Researcher: The target is thioredoxin 1 from Alicyclobacillus.

Target sequence: MTELQCITSENVSVLAVKHSHLFLLADADWCEASQLFRKVVDEVRKECPDQFFWACIQADKEEDFCNRYGVQAVPSLLIFLQGSLFRRMVGYKSKEDLISQLADVWIQ

Starting nanobody: DVQLVESGGGLVQPGGSLRLSCAASGRTLSGRATGWFRQAPGKAREFVVAIAGGVTYGDAVSLEGRFTISRDNAKNTVYLQINSLRPEDTAVYYCASTDERTSGRLGNPLAYDYWGQGTLVTVSS

Co-folded model of the target and the binder:
């Protein structure tokens, strides 16, 4: 299983511009909801096109990131399209719910 | 010094709701982490939910979204809204706060410097 790459606040904008799709999981490794949602994210991302870039960021260690992008709860999944924040999805979601909410992102 | 006083506990029927309050004195809660813990008879104190830096942390799956934390800075008070109460929610509920700086792992009771006396929630069976 390929692990999500963890990044820092400084890397987010560079990676968002570098990749057409950046899916960024804001989590906290001690938080059970984040741990469970990370498993869902791992399942979903293996079904996605290779050009989609997935990463995680530790919200409890990256306060500047949370302030800049309006992260108010973990887990949250942030979707960047062509360098700009497109969507912020808050809270745990099942695999089915996550796939449902990503359907319109495939069209971009 | 900092004092935390919980209130709002009591006897409720299954399916009911309660809002617990944690009123702080001595220092403001803004800029600190505040958490709710609970301890059922014969069990270890367990993490419920916390708020720090405007971000909430909790066990959403285990709690099924039934526990919501909020903060009212004007009243220097943190709330715990508990919905759809079940008999297994019976416990003493404790409010806790860090010192002036946010501690790391907020699910760990040792991360907190100040504790209230607790408020008992009893859900009838």
């Amino acid at each position: 299983m390929t692990e999500l790459q963890c990044i820092t606040s400084e890397n987010v904008s560079v990676l968002a511009v570098k990749h057409s799709h950046l899916f960024l999981l804001a989590d906290a490794d001690w938080c059970e909801a984040s741990q469970l949602f990370r498993k869902v994210v791992d399942e979903v991302r293996k079904e996605c096109p290779d050009q989609f870039f997935w990463a995680c960021i530790q919200a409890d260690k990256e306060e500047d990131f949370c302030n800049r992008y309006g992260v108010q709860a973990v887990p949250s999944l942030l979707i960047f399209l062509q360098g700009s924040l497109f969507r912020r999805m808050v809270g745990y979601k099942s695999k089915e719910d996550l796939i449902s909410q990503l359907a319109d992102v495939w069209i971009q | 010094d900092v004092q935390l006083v919980e209130s709002g506990g009591g006897l409720v029927q299954p399916g009911g709701s309660l809002r617990l309050s944690c009123a702080a004195s001595g220092r403001t809660l803004s800029g600190r982490a505040t958490g709710w813990f609970r301890q059922a008879p014969g069990k270890a104190r367990e993490f419920v939910v916390a708020i720090a830096g405007g971000v909430t942390y909790g066990d959403a799956v285990s709690l099924e979204g039934r526990f919501t934390i909020s903060r009212d800075n004007a009243k220097n008070t943190v709330y715990l809204q508990i919905n759809s109460l079940r008999p297994e929610d019976t416990a003493v509920y404790y409010c806790a706060s860090t010192d002036e700086r946010t501690s790391g792992r907020l699910g760990n009771p040792l991360a907190y410097d100040y504790w209230g006396q607790g408020t008992l929630v009893t859900v009838s069976s």

Modeller: All structures here, and all effects of changes on binding, are computed rather than measured.

Researcher: Numbering sequentially along each chain, what if the binder takes T to I at position 56 and Y to W at position 57?

Modeller: That is a large predicted loss. In CDR2, T56 makes backbone hydrogen bonds with target Q72 and V74, while Y57 rests against target A28, W30, D60 and V74. The mutant has no reliable placement. Tryptophan may be too bulky, but either change could be responsible.

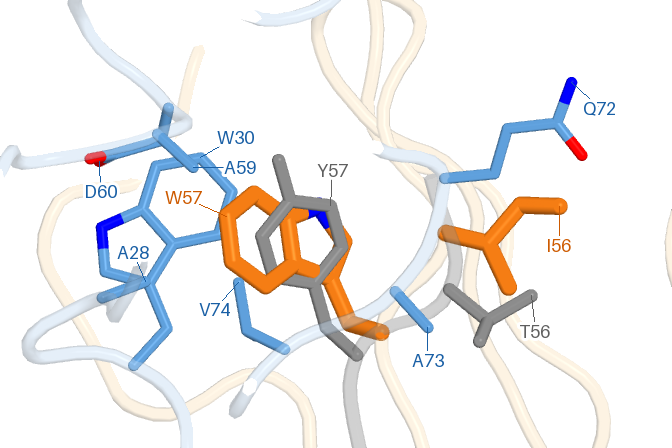
T to I at position 56 and Y to W at position 57, with old side chains gray, new ones orange, and target residues including W30 and V74 blue. Each close-up shows one of several predicted models, with close polar atoms joined by dashes; the discussion ignores those that don't recur across predictions.

Researcher: From the start again, take G to Y at position 54, V to Q at 55, R to N at 105 and L to Y at 106.

Modeller: This mutant is far less likely to bind, by the model, and its pose is uncertain. Originally V55 sits against target C66, Q72 and A73. In CDR3, R105 and L106 contact target W30, and R105 forms a salt bridge with target D29. Disturbing both loops may cost too much.

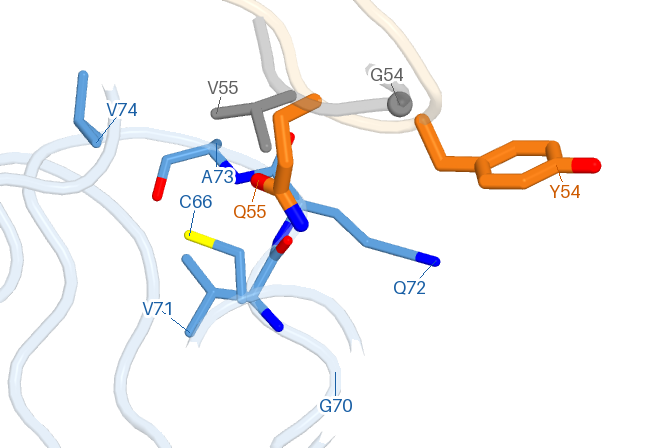
G to Y at position 54 and V to Q at position 55, overlaid on the earlier pose near target C66 and Q72.

Researcher: What about G to T at position 58, D to S at 59, R to W at 105 and G to L at 107?

Modeller: The predicted effect is strongly negative, with no dependable pose. Replacing D59 removes a like charge near target E32, but replacing R105 forfeits the salt bridge. Both glycines only graze the target, and larger residues might strain their loops. These effects cannot be separated here.

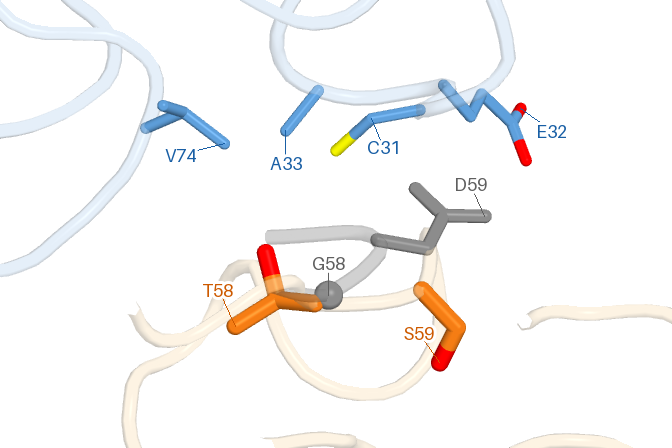
G to T at position 58 and D to S at position 59, beside target C31, E32 and A33.

Researcher: And G to R at position 54 alone?

Modeller: Predicted binding is essentially unchanged, so the starting design stays. Glycine brushes target Q72, and arginine only skims target C66, N67, V71 and Q72. In the framework, L63 gains contacts with target A33 and Y92 as V61 loses target L36 and Y92, perhaps an even trade.

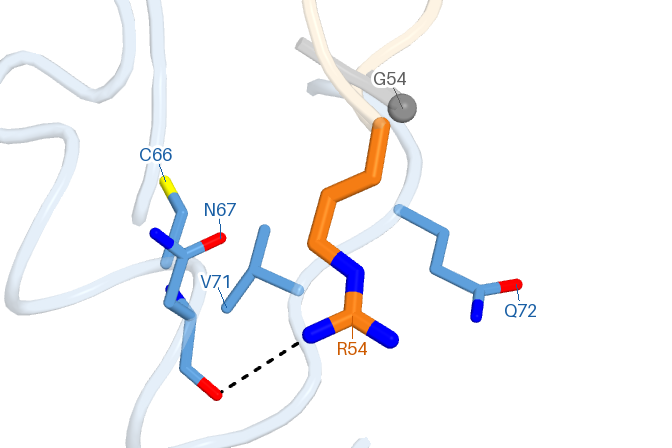
G to R at position 54, with target C66, N67, V71 and Q72.

Researcher: How about A to K at position 52 with G to S at position 53?

Modeller: The pair is predicted to boost binding and gives the best design so far. Neither old residue holds a steady contact. Now K52 forms a salt bridge with target E63, and S53 hydrogen-bonds to it. A positive charge and a hydroxyl both suit a carboxylate, though their separate contributions are unknown.

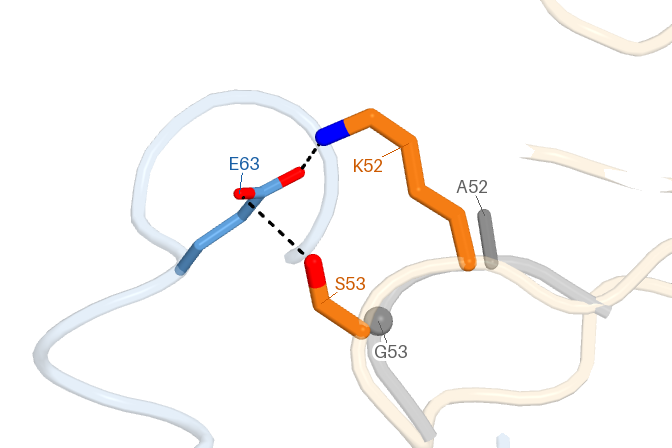
A to K at position 52 and G to S at position 53, with target E63.

Researcher: On that design, try V to M at position 55, R to Y at 105, L to F at 106 and G to F at 107.

Modeller: A large loss is predicted, and the binder cannot be placed reliably. Three aromatic rings may crowd target W30, where the old CDR3 residues sit. The salt bridge to target D29 also goes, and methionine may fit against target C66 less neatly than valine.

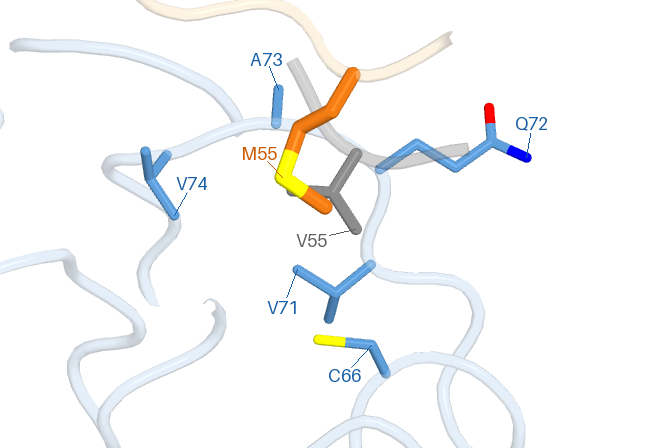
V to M at position 55, near target C66, Q72 and A73.

Researcher: What do K to R at position 52 and V to S at position 55 do?

Modeller: They are predicted to diminish binding sharply. Arginine keeps the charge that pairs with target E63, but changes its reach. Serine offers less nonpolar surface than valine to target C66 and A73. Without a trustworthy pose, either explanation remains possible.

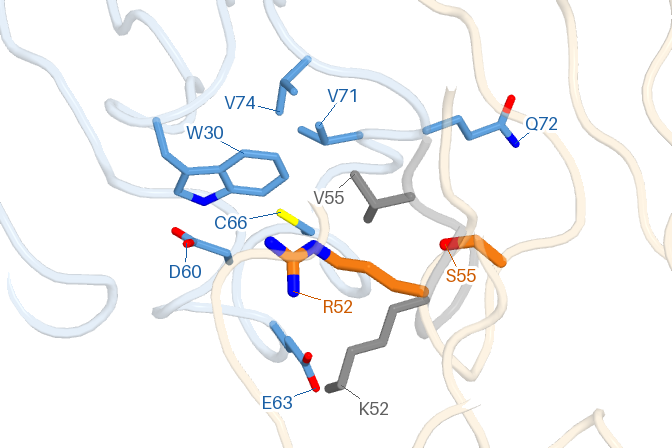
K to R at position 52 and V to S at position 55, overlaid on the earlier pose near target E63 and C66.

Researcher: Suppose the only change is Y to H at position 57.

Modeller: The predicted effect is strongly negative, and no clear pose emerges. Histidine is still aromatic, but smaller and more polar, so it probably cannot replace tyrosine's packing among target A28, W30, D60 and V74.

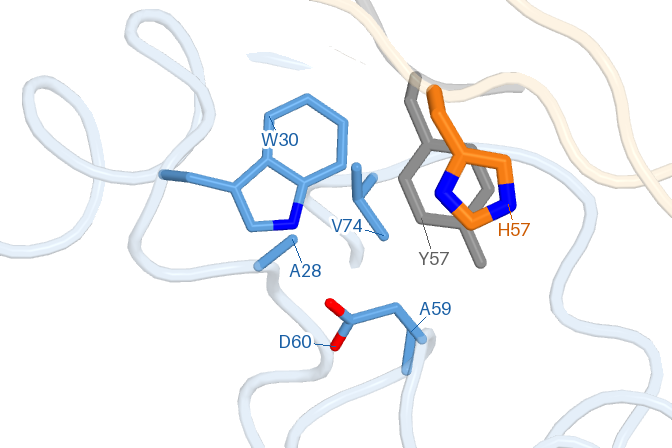
Y to H at position 57, overlaid on the earlier pose near target A28, W30, D60 and V74.

Researcher: And S to D at position 53 with T to D at position 56?

Modeller: That mutant is much less likely to bind, by the model. S53 hydrogen-bonds to target E63, which aspartate would probably repel. T56 pairs with the target's backbone at Q72 and V74, an extended arrangement that aspartate tends to favor less. No settled pose confirms either idea.

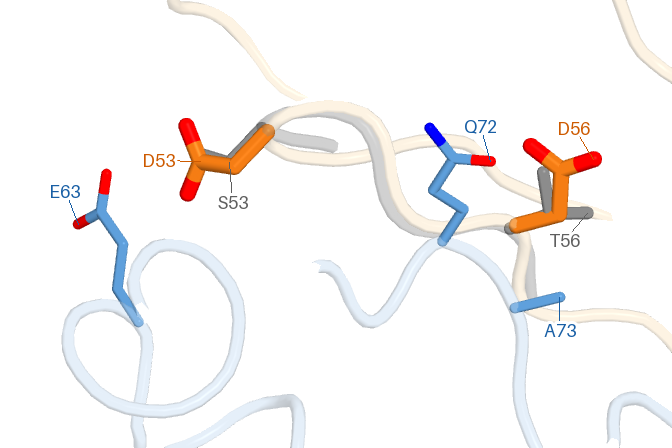
S to D at position 53 and T to D at position 56, with target E63, Q72 and A73.

Researcher: Consider V to I at position 55, G to Y at 58, R to P at 105 and G to N at 107.

Modeller: This is a predicted gain, and all four enter the best design so far. I55 lies against target E63 and C66, where valine meets C66, Q72 and A73. Unlike the glancing glycine, N107 packs against target W30 and hydrogen-bonds to its backbone. P105 keeps contact with that tryptophan but gives up the salt bridge. Y58 touches the target only lightly, and S53 gains a backbone hydrogen bond to target N67. The new bonds may outweigh the lost bridge, but no single change can take the credit.

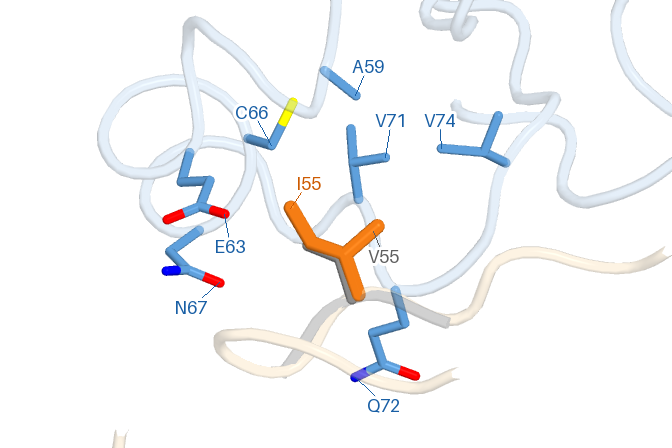
V to I at position 55, near target E63, C66 and N67.

Researcher: From there, what about G to R at position 54 and Y to I at position 57?

Modeller: They bring a large predicted loss and an unresolved pose. G54 only brushes target V71 and Q72, and arginine there is neutral in the starting design. That points toward removal of the Y57 ring from beside target W30.

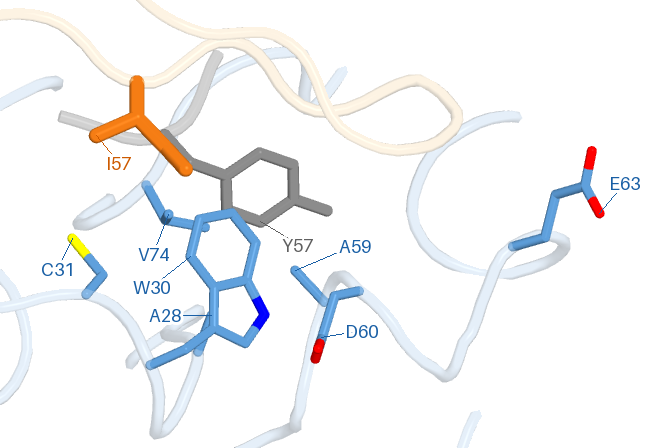
Y to I at position 57, near target A28, W30 and V74.

Researcher: Take G to T at position 54, T to K at 56, D to Y at 59 and P to F at 105.

Modeller: Together they are predicted to diminish binding greatly. Every replacement is larger, which might disturb T56's backbone pairing or P105's fit against target W30. With no credible placement, the contacts cannot identify the cause.

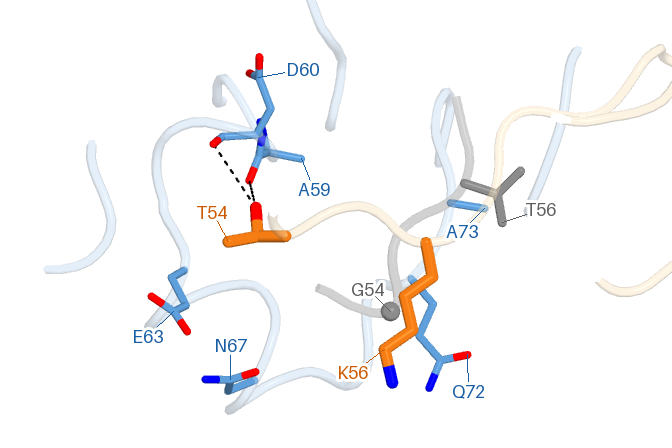
G to T at position 54 and T to K at position 56, near target N67, Q72 and A73.

Researcher: How do I to F at position 55 and Y to P at position 57 fare?

Modeller: The predicted effect is heavily negative, with the pose left in doubt. Proline removes the aromatic ring and could distort the backbone next to T56. Phenylalanine may also overfill isoleucine's place against target E63 and C66.

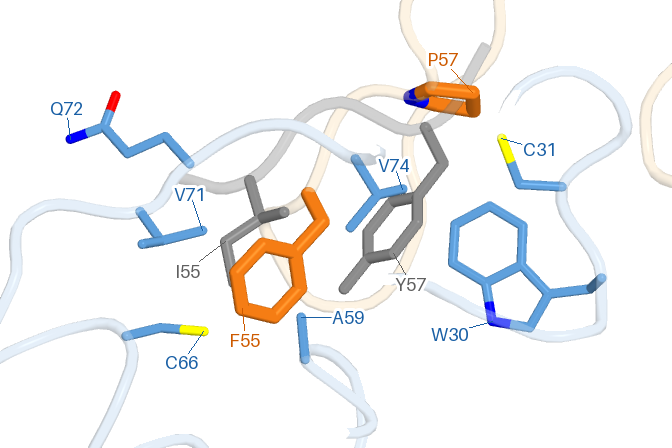
I to F at position 55 and Y to P at position 57, near target W30, C66 and V74.

Researcher: What about Y to I at position 57 by itself?

Modeller: By the model, it is far less likely to bind, and it has no reliable pose. So this change suffices without arginine at 54. Hydrophobicity alone apparently cannot replace tyrosine's flat ring against target W30 and V74.

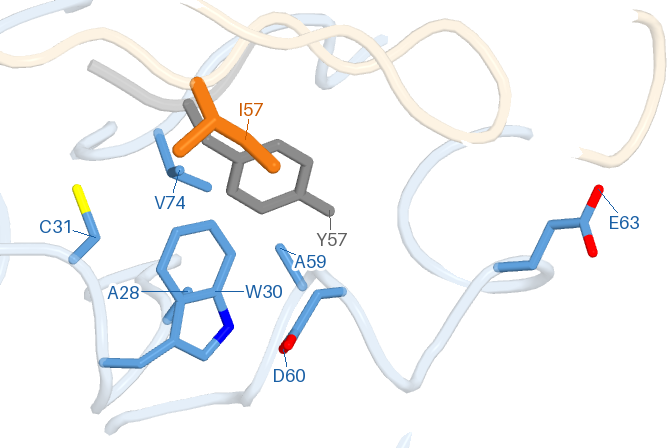
Y to I at position 57, with target A28, W30, D60 and V74.

Researcher: And G to H at position 54 with L to R at position 106?

Modeller: That is a large predicted loss. H54 makes more contact than glycine, meeting target C66, N67 and Q72 and hydrogen-bonding to the backbone of target V71. R106, like leucine, rests on target W30. However, S53 and I55 stop packing against target E63, and S53 loses its bond to target N67. New contacts may be displacing more useful ones, or arginine may suit the tryptophan less well.

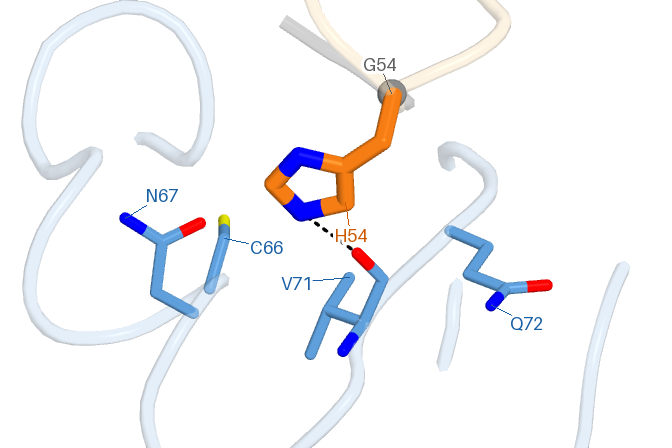
G to H at position 54, with target C66, N67, V71 and Q72.

Researcher: What follows from Y to W at position 57 and D to E at position 59?

Modeller: They are predicted to diminish binding severely, leaving no dependable pose. Glutamate retains the negative charge that aspartate holds near target E32. Tryptophan again may not fit tyrosine's place, although neither mutant carrying it isolates that change.

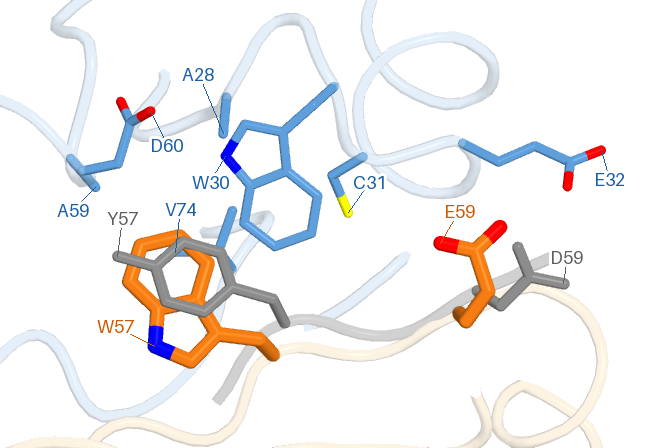
Y to W at position 57 and D to E at position 59, near target W30, E32 and V74.

Researcher: Try S to F at position 53, I to L at 55, P to R at 105 and L to D at 106.

Modeller: The predicted effect is strongly negative. Phenylalanine cannot make serine's hydrogen bond to target E63, and aspartate puts a charge where leucine covers target W30. Both are plausible costs, but the mutant's placement is too uncertain to tell.

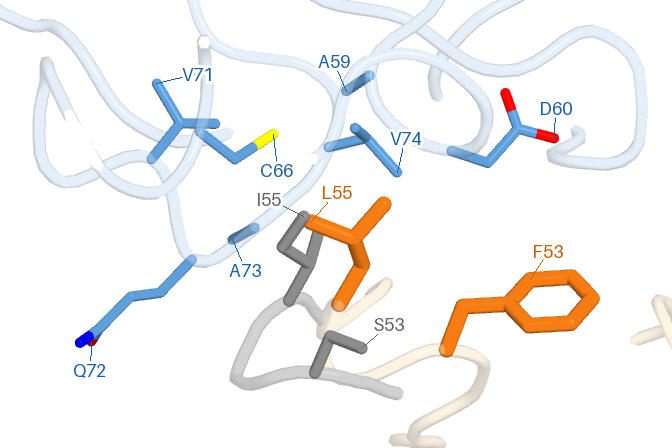
S to F at position 53 and I to L at position 55, near target C66, Q72 and V74.

Researcher: And D to S at position 59 alone?

Modeller: The predicted effect is positive, making this the best design so far. Aspartate sits near the similarly charged target E32, whereas serine lightly touches target E32 and A33, probably relieving repulsion. Y58 now packs against target A73 and pairs with the backbone of target V74, although S53 loses its bond to target N67. The same change appears in an earlier losing mutant, so a group's result need not apply to each member.

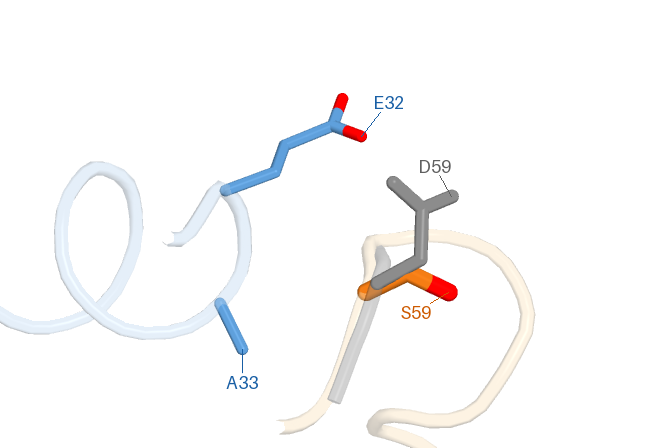
D to S at position 59, with target E32 and A33.

Researcher: Which design is best overall?

Modeller: This one, which is far more likely to bind than the start, by the model. It carries K52, S53, I55, Y58, S59, P105 and N107.

Final sequence: DVQLVESGGGLVQPGGSLRLSCAASGRTLSGRATGWFRQAPGKAREFVVAIKSGITYYSAVSLEGRFTISRDNAKNTVYLQINSLRPEDTAVYYCASTDERTSGPLNNPLAYDYWGQGTLVTVSS

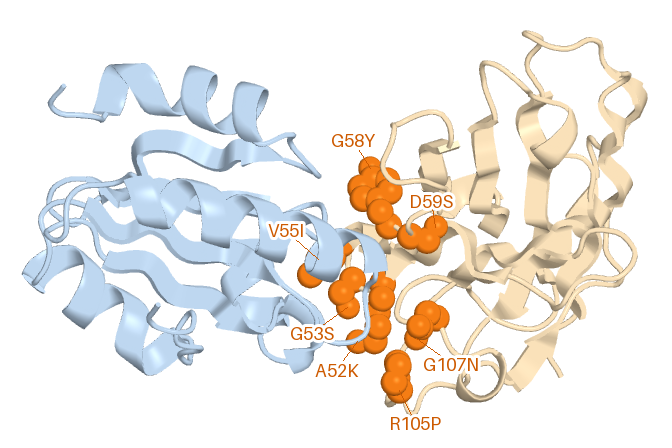
The whole final complex, with the target pale blue, the binder pale orange and side chains that differ from the start as orange spheres.

Researcher: What does this target want from a binder?

Modeller: The predictions favor an interface led by CDR2. Keep tyrosine at 57 against target W30 and V74, since every mutant replacing it fares far worse. Preserve the backbone pairing of T56 and Y58 along the target's Q72 to V74 stretch. Favor a branched nonpolar residue, valine or isoleucine, at 55 beside target C66. Meet target E63 with lysine at 52 and serine at 53, and keep 59 small and neutral near target E32.

Around target W30, the favored design places nonpolar F47, P105 and L106, with N107 hydrogen-bonding to the target's backbone. Framework A60 and L63 add contacts with target E32, A33 and Y92. The predictions argue against acidic residues facing the target's glutamates and, less directly, against crowding target W30 with CDR3 aromatics or adding contacts that displace those at target E63.